The target is a bacterial DUF488 domain-containing protein.

Target sequence: MFMLRTKCILLPPTNSDGVRISVMSRHTLSDGITPDARISPDWSYDLWLKDLAPPDNLVGSFYRGKINFSQYNDLYLAHLRKDLCVIIIKEIARYALHKRVTFLCIELIPTLCHRTPLLYECWRYEPTLHLQNF

Starting nanobody binder, numbered sequentially along the chain: QVQLVESGGGLVQAGGSLRLSCAASGLTSSSYVMGWFRQAPGKEREFVAAISSYGLTIYADSVKGRFTISRDNSKNTQYLQMNSLKPEDTAVYYCAASSGIFTPRVRDFDYWGQGTQVTVSS

In silico complex, binder last:
């Protein structure tokens, strides 16, 4: 029995995290430019799945207040269902049947983060996965 | 300095098999993603396969089920086993590496080999 989970990227790594995968669009401060010194490829994550992150224009629209969180999530789900993302999601979900995987993004509350819809999209392809949404 | 060196290309008849190798040196992170791209004459470079150091793989639809990517992390070497080759697979095959980004996108690969020719005759 294997685990696919989500976690804030700033929380300390644990052995239960398994392979730590960043799904953030950028590893910057809120200005979208300045590198966030709290995030490093040396210790924060093992892999960066940039294609599964929200597109930059979607993130920008949300930050500028042009769309609400519900619209943001709907558009993000549409992004995840493009052919490229479907290929990656299916492979991650299959991999998680045998190895622990943790998706990482910046929010402390998972229901306010794109990692939640991503987690359940993986489960939709592999319903036997054990999920933890942190 | 990162260097990627391909080998194993050549001429093969349709239906045949070929195994490409790519040795990497100078990689400073264990999180490097390695991949294969190909370019036929007059076409843009297209994604073939990628593999992470953790064994996560992705394939282009056109090669799925026929090609297998693998990796020996102790040697920083990746392999592409190409079975059931078709004339459409004729191209220069490029080894590539990304600094931790797991992606099929050309633009996110930082390092490239010189390429090795694969020719599949009918």
């Amino acid at each position: 029995m294997f685990m696919l989970r989500t976690k804030c990227i700033l929380l300390p790594p644990t052995n239960s995290d398994g392979v730590r995968i960043s799904v953030m669009s950028r590893h910057t401060l809120s200005d979208g430019i300045t590198p966030d010194a709290r995030i490093s490829p040396d210790w924060s994550y093992d892999l960066w799945l940039k294609d599964l992150a929200p597109p930059d224009n979607l993130v920008g629209s949300f930050y500028r207040g042009k769309i609400n969180f519900s619209q943001y999530n709907d558009l993000y789900l549409a992004h995840l269902r493009k052919d490229l993302c479907v290929i990656i999601i299916k492979e991650i979900a299959r991999y998680a049947l045998h190895k622990r995987v943790t998706f990482l993004c910046i929010e402390l509350i998972p229901t306010l983060c794109h990692r939640t819809p991503l987690l359940y999209e993986c489960w939709r392809y592999e319903p036997t996965l054990h999920l933890q949404n942190f | 300095q990162v260097q990627l060196v391909e080998s194993g290309g050549g001429l093969v008849q349709a239906g045949g098999s070929l195994r490409l190798s790519c040795a990497a040196s100078g990689l400073t992170s264990s999180s490097y993603v390695m991949g294969w791209f190909r370019q036929a004459p007059g076409k843009e470079r297209e994604f073939v396969a990628a593999i992470s150091s953790y064994g996560l793989t992705i394939y282009a639809d056109s090669v799925k089920g026929r090609f297998t990517i693998s990796r020996d992390n102790s040697k920083n070497t990746q392999y592409l086993q190409m079975n059931s080759l078709k004339p459409e697979d004729t191209a220069v095959y490029y080894c590539a590496a990304s600094s931790g980004i797991f992606t099929p996108r050309v633009r996110d690969f930082d390092y490239w080999g010189q390429g090795t020719q694969v020719t599949v005759s009918s």

All structures and binding outcomes here are predictions, not measurements.

What happens when the binder changes Y to N at position 54, S to A at 98 and P to L at 104?

Predicted binding is stronger, and this variant becomes the parent, the design on which further edits are made. In CDR2, N54 still touches target L47 but gives up the tyrosine's contacts with V19, D46 and Y95. In CDR3, L104 keeps the packing against target L84 and I88 and adds a backbone hydrogen bond to D51, while A98 makes no lasting contact. Leucine has the backbone NH that proline lacks, which may outweigh the losses.

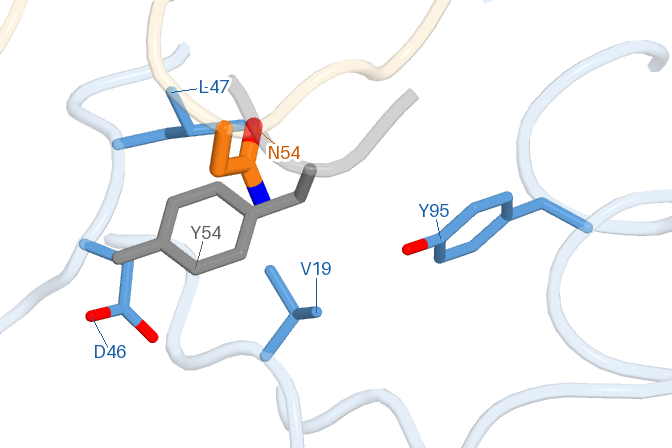
Y to N at position 54, with the old side chain gray, the new one orange, and target V19, D46, L47 and Y95 blue. In every panel, a dashed line is a polar contact in that particular model; a bond that most other predictions lack is treated as absent in the text.

How does the parent respond to T to A at position 57, I to V at 58 and I to T at 101?

The calculation disfavors these edits, so they are dropped. Binder V58 trades target I88 for I87, and T101 only grazes target W48, against which isoleucine packed. Position 57 stays peripheral. Reduced hydrophobic contact is a possible cause.

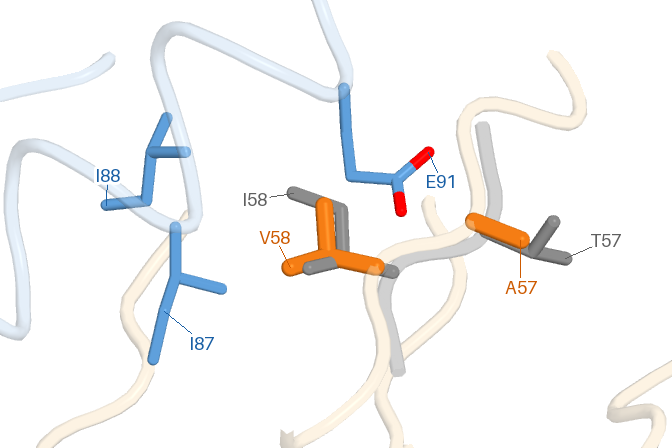
I to V at position 58 and T to A at 57, near target I87, I88 and E91.

What follows from S to N at position 31, F to L at 102, T to S at 103 and D to N at 108?

This round is predicted to be advantageous and supplies the new parent. Binder L102 and S103 preserve the contacts with target W48, L49 and D51, though N31 loses a hydrogen bond to target D46. Neutral N108 removes a negative charge close to target D51, plausibly relieving repulsion.

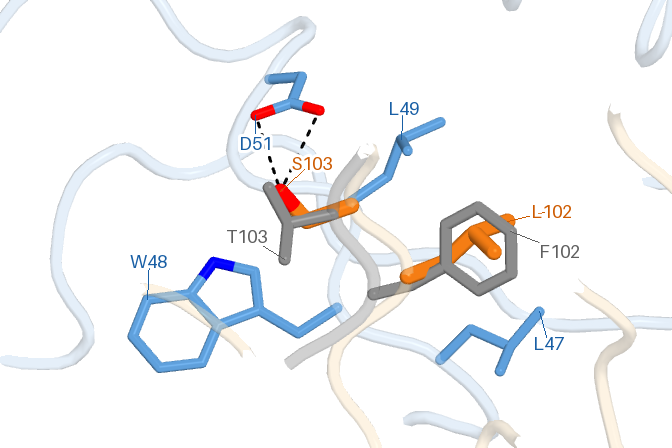
F to L at position 102 and T to S at 103, beside target L47, W48, L49 and D51.

What is the effect of G to S at position 55, L to F at 56 and L to H at 104?

The edits are predicted to be severely damaging, and the parent stays. Its L56 rests against target I92 and Y95, and its L104 against L84, I87 and I88. Polar histidine may suit that hydrophobic patch poorly, but the variant cannot be placed reliably, so its contacts are unknown.

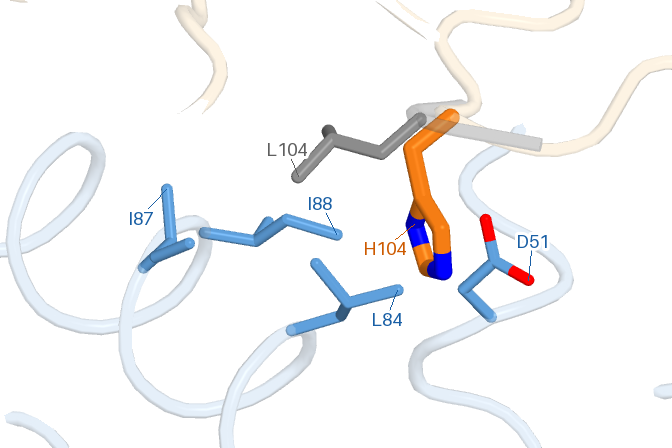
L to H at position 104, with target D51, L84, I87 and I88.

How does the binder fare with L to Y at position 102, S to R at 103 and R to N at 105?

Predicted binding is much weaker, and nothing is kept. Binder Y102 retains the backbone bond to target W48. However, R103 loses serine's hydrogen bond to target D51 and brings a positive charge beside target K50, while N105 gives up a salt bridge to D51 and packing on L84. A poorer charge match probably contributes.

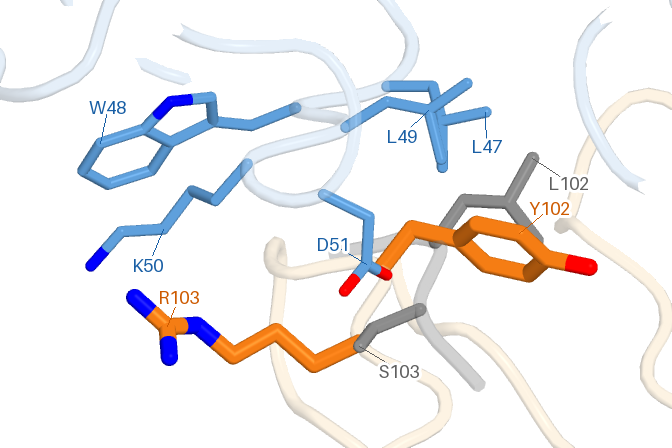
L to Y at position 102 and S to R at 103, along target residues L47 to D51.

What comes of G to K at position 100, I to T at 101 and R to E at 107?

Together they are predicted to stabilize the complex, and all enter the parent. Binder K100 keeps the backbone bond to target W48, and now packs against target P41 and Y45 and hydrogen bonds to their backbones. Lysine's long reach and amino group suit such carbonyl sites. This seems the likeliest gain, since T101 loses packing on target W48 and E107 has no persistent contact.

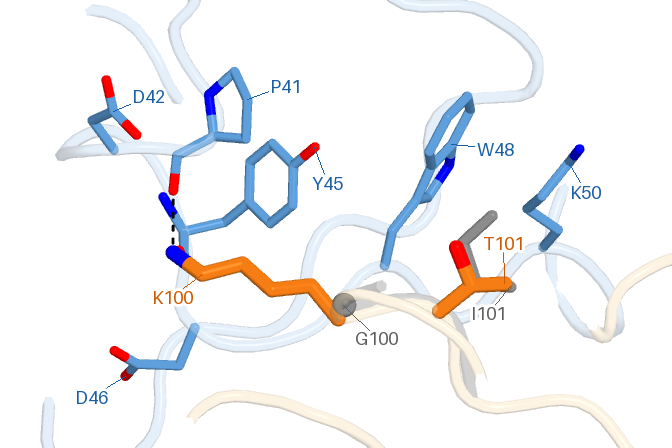
G to K at position 100 and I to T at 101, with target P41, Y45, W48 and K50.

What if the edits are N to H at position 31, S to M at 52, T to V at 101 and R to G at 105?

They are strongly disfavored by the calculation and discarded. Binder M52 still meets target L47, V101 adds packing on target W48, and H31 loses only a glancing contact. G105 abandons target D51, while binder N54 and L56 lose contacts with Y95 and I92, respectively. Those losses may dominate.

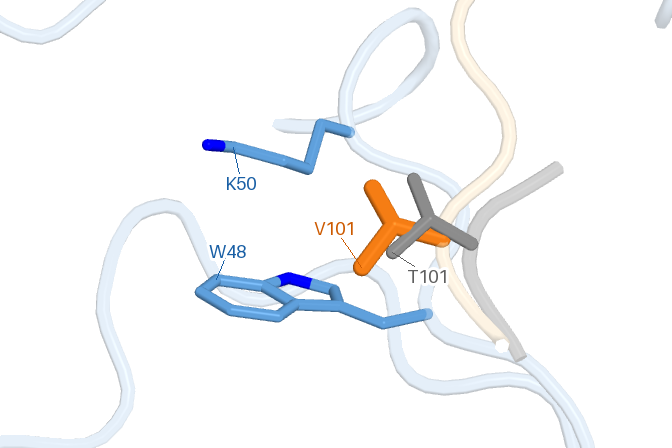
T to V at position 101, beside target W48 and K50.

Where do V to L at position 33, L to M at 102 and R to I at 105 lead?

They lead to far weaker predicted binding, leaving the parent unchanged. The contacts explain little: binder M102 retains target W48 and L49, I105 touches target D51 and L84, and position 33 was marginal already. Losing a positive charge near acidic D51 is one possibility.

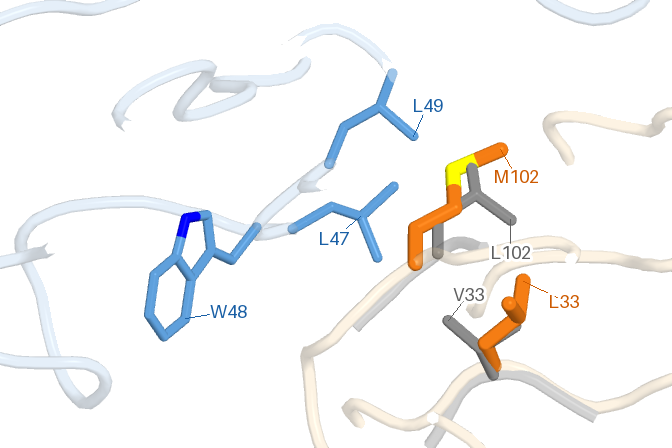
L to M at position 102 and V to L at 33, near target L47, W48 and L49.

How does the calculation treat S to A at position 52, I to V at 58, S to Y at 99 and F to Y at 109?

It favors them, making this the parent. Binder Y99 reaches target P41 and hydrogen bonds to D42, where serine had no regular partner. A52 keeps target L47, V58 keeps target E91 but loses I88, and Y109 stays off the interface. The wider hold on the target loop may explain the gain.

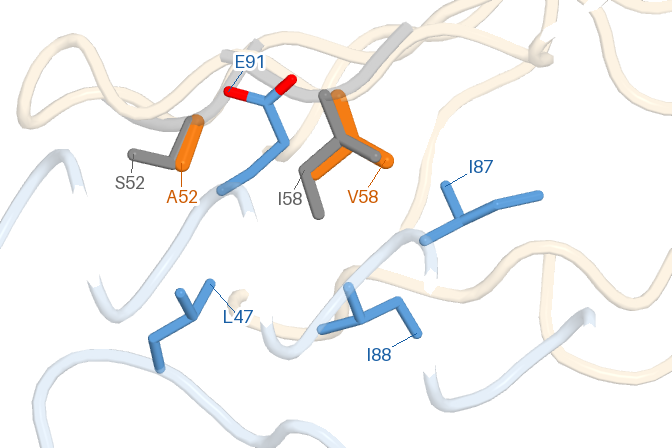
I to V at position 58 and S to A at 52, with target L47, I87, I88 and E91.

What results from L to Y at position 56, T to W at 101 and S to R at 103?

The combination is predicted to destabilize the complex greatly and is set aside. In the parent, these positions meet the target's E91 to Y95 stretch, W48 and D51, respectively. Larger side chains could crowd those sites, but there is no dependable model of the new contacts.

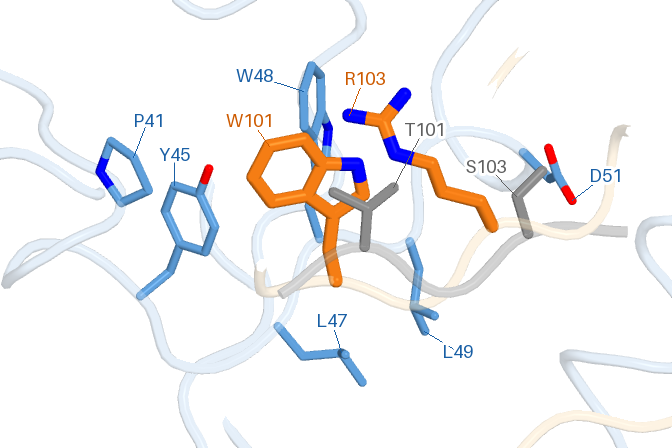
T to W at position 101 and S to R at 103, laid onto the parent's pose near target W48, L49 and D51.

What about N to Y at position 54, Y to K at 99, K to F at 100 and L to N at 104?

Predicted binding is far weaker, so the parent stands. No trustworthy arrangement emerges, leaving only the old contacts to reason from. Phenylalanine cannot reproduce lysine's side-chain hydrogen bonds to target P41 and Y45, and asparagine is a polar substitute against target L84, I87 and I88.

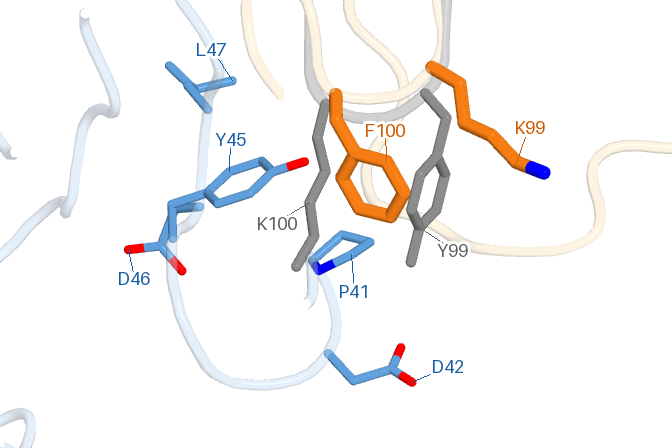
K to F at position 100 and Y to K at 99, with target P41, D42, Y45 and D46.

How do N to L at position 54, K to V at 100 and S to H at 103 play out?

This round is predicted to be highly damaging and is not carried forward. Binder L54 gains packing on target V19 and D46, and H103 still hydrogen bonds to target D51. V100, though, loses the hydrogen bonds to target P41 and Y45, and binder L104 and R105 lose some helix contacts. The added packing apparently cannot compensate.

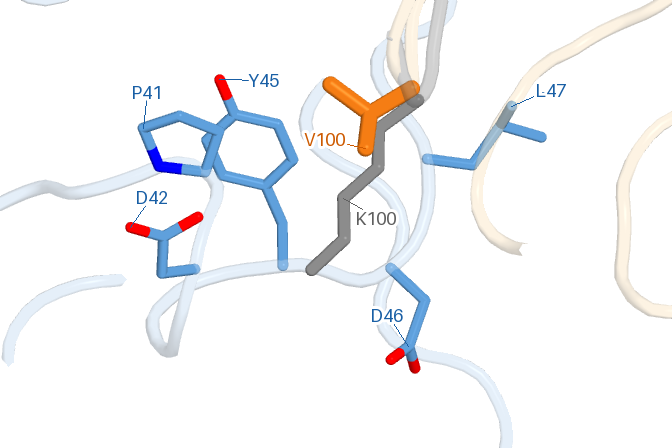
K to V at position 100, beside target P41, Y45 and D46.

What happens when N to L at position 54 comes with T to N at 57 and S to N at 103?

Predicted binding is weaker, and the parent is retained. Binder L54 again gains target V19 and D46, and N57 merely brushes target E91. N103 touches target D51 without serine's hydrogen bond, and K100 loses its bond to target Y45. These polar links may matter more than the extra packing.

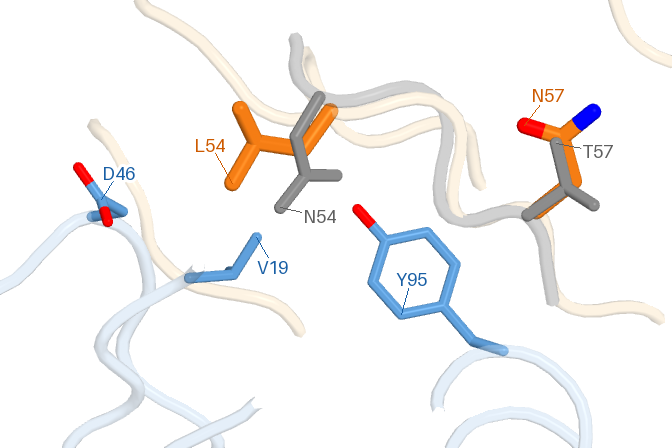
N to L at position 54 and T to N at 57, with target V19, D46 and Y95.

What is the outcome of L to M at position 56, K to L at 100 and L to P at 102?

The calculation heavily disfavors the variant, which is dropped. Binder P102, lacking a backbone NH, loses the main-chain hydrogen bond to target W48. L100 forfeits the bonds to target P41 and Y45, and M56 keeps only target Y95. Any of these could contribute.

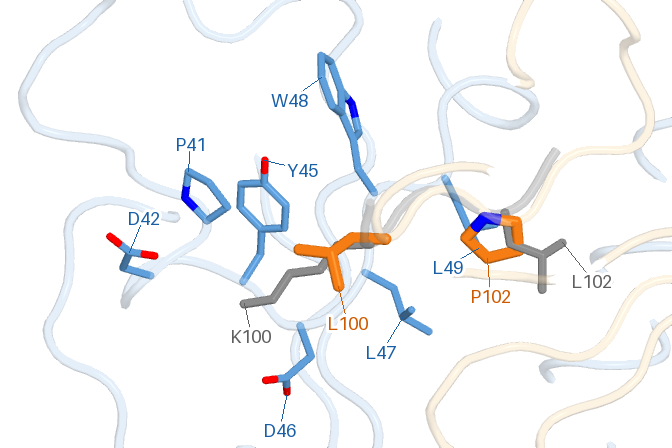
K to L at position 100 and L to P at 102, near target P41, Y45, W48 and L49.

How does the complex respond to L to W at position 56, T to R at 57, Y to R at 99 and S to T at 103?

The edits are predicted to destabilize it and are not adopted. Binder W56 adds target I21 and L47, R99 forms a salt bridge with target D42, T103 keeps its bond to target D51, and R57 remains peripheral. Yet binder positions 56 and 58 stop packing on target E91, N54 loses its bond to target Y95, and D61 leaves target I87. The bulky tryptophan may shift the binder against this helix.

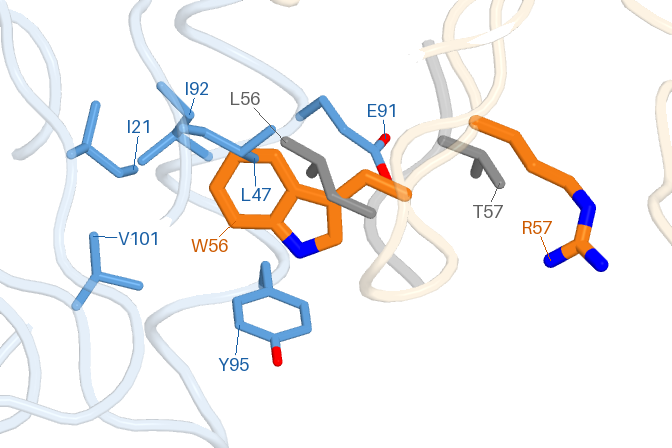
L to W at position 56 and T to R at 57, with target I21, L47, E91, I92 and Y95.

What do T to G at position 57, V to Q at 58 and Y to F at 59 bring?

They bring weaker predicted binding, so the parent remains. Binder Q58 adds target I88 to its contact with E91, while positions 57 and 59 hardly reach the target before or after. The contacts do not account for this result.

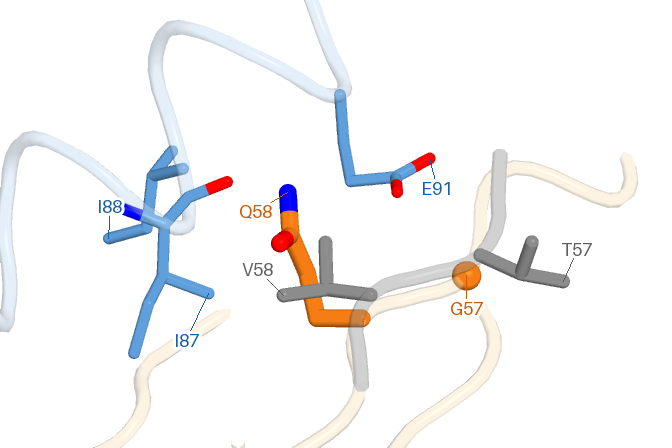
V to Q at position 58 and T to G at 57, near target I87, I88 and E91.

The best design overall is the parent from the ninth round, with much stronger predicted binding than the start and a confidently modelled interface. Its changed residues are N31, A52, N54, V58, A98, Y99, K100, T101, L102, S103, L104, E107, N108 and Y109.

Final sequence: QVQLVESGGGLVQAGGSLRLSCAASGLTSSNYVMGWFRQAPGKEREFVAAIASNGLTVYADSVKGRFTISRDNSKNTQYLQMNSLKPEDTAVYYCAAAYKTLSLRVENYDYWGQGTQVTVSS

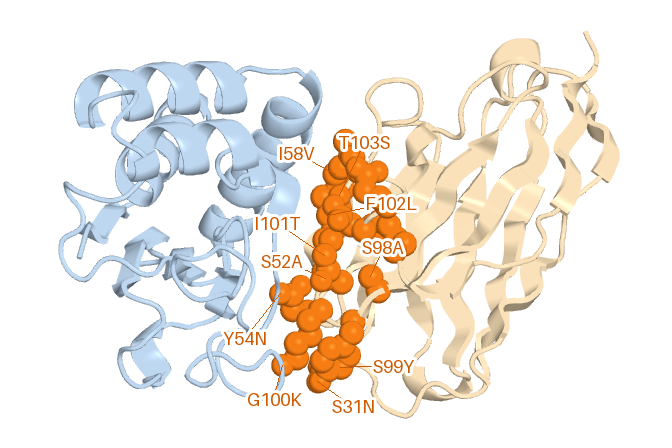
The final complex, with the target pale blue, the binder pale orange and side chains that differ from the start as orange spheres.

Because every round combines edits, preferences at single positions are inferences. The predictions favor a CDR3 that follows the target from P41 to D51. Binder Y99 and K100 supply long, hydrogen-bonding side chains for target P41, D42 and Y45, while the backbones of binder 100 and 102 pair with target W48. Around target D51, the favored binder has a small hydroxyl side chain at 103, arginine at 105 and a neutral residue at 108. Along the target helix from L84 to Y95, it has leucines at 104 and 56, supported by a salt bridge from framework K64 to target E91.

The predictions disfavor designs with proline at binder position 102, hydrophobic replacements for K100, bulky residues at 103, polar residues at 104, aromatic residues at 56 or no arginine at 105. Extra packing is generally not favored when it comes with the loss of hydrogen bonds to the target loop.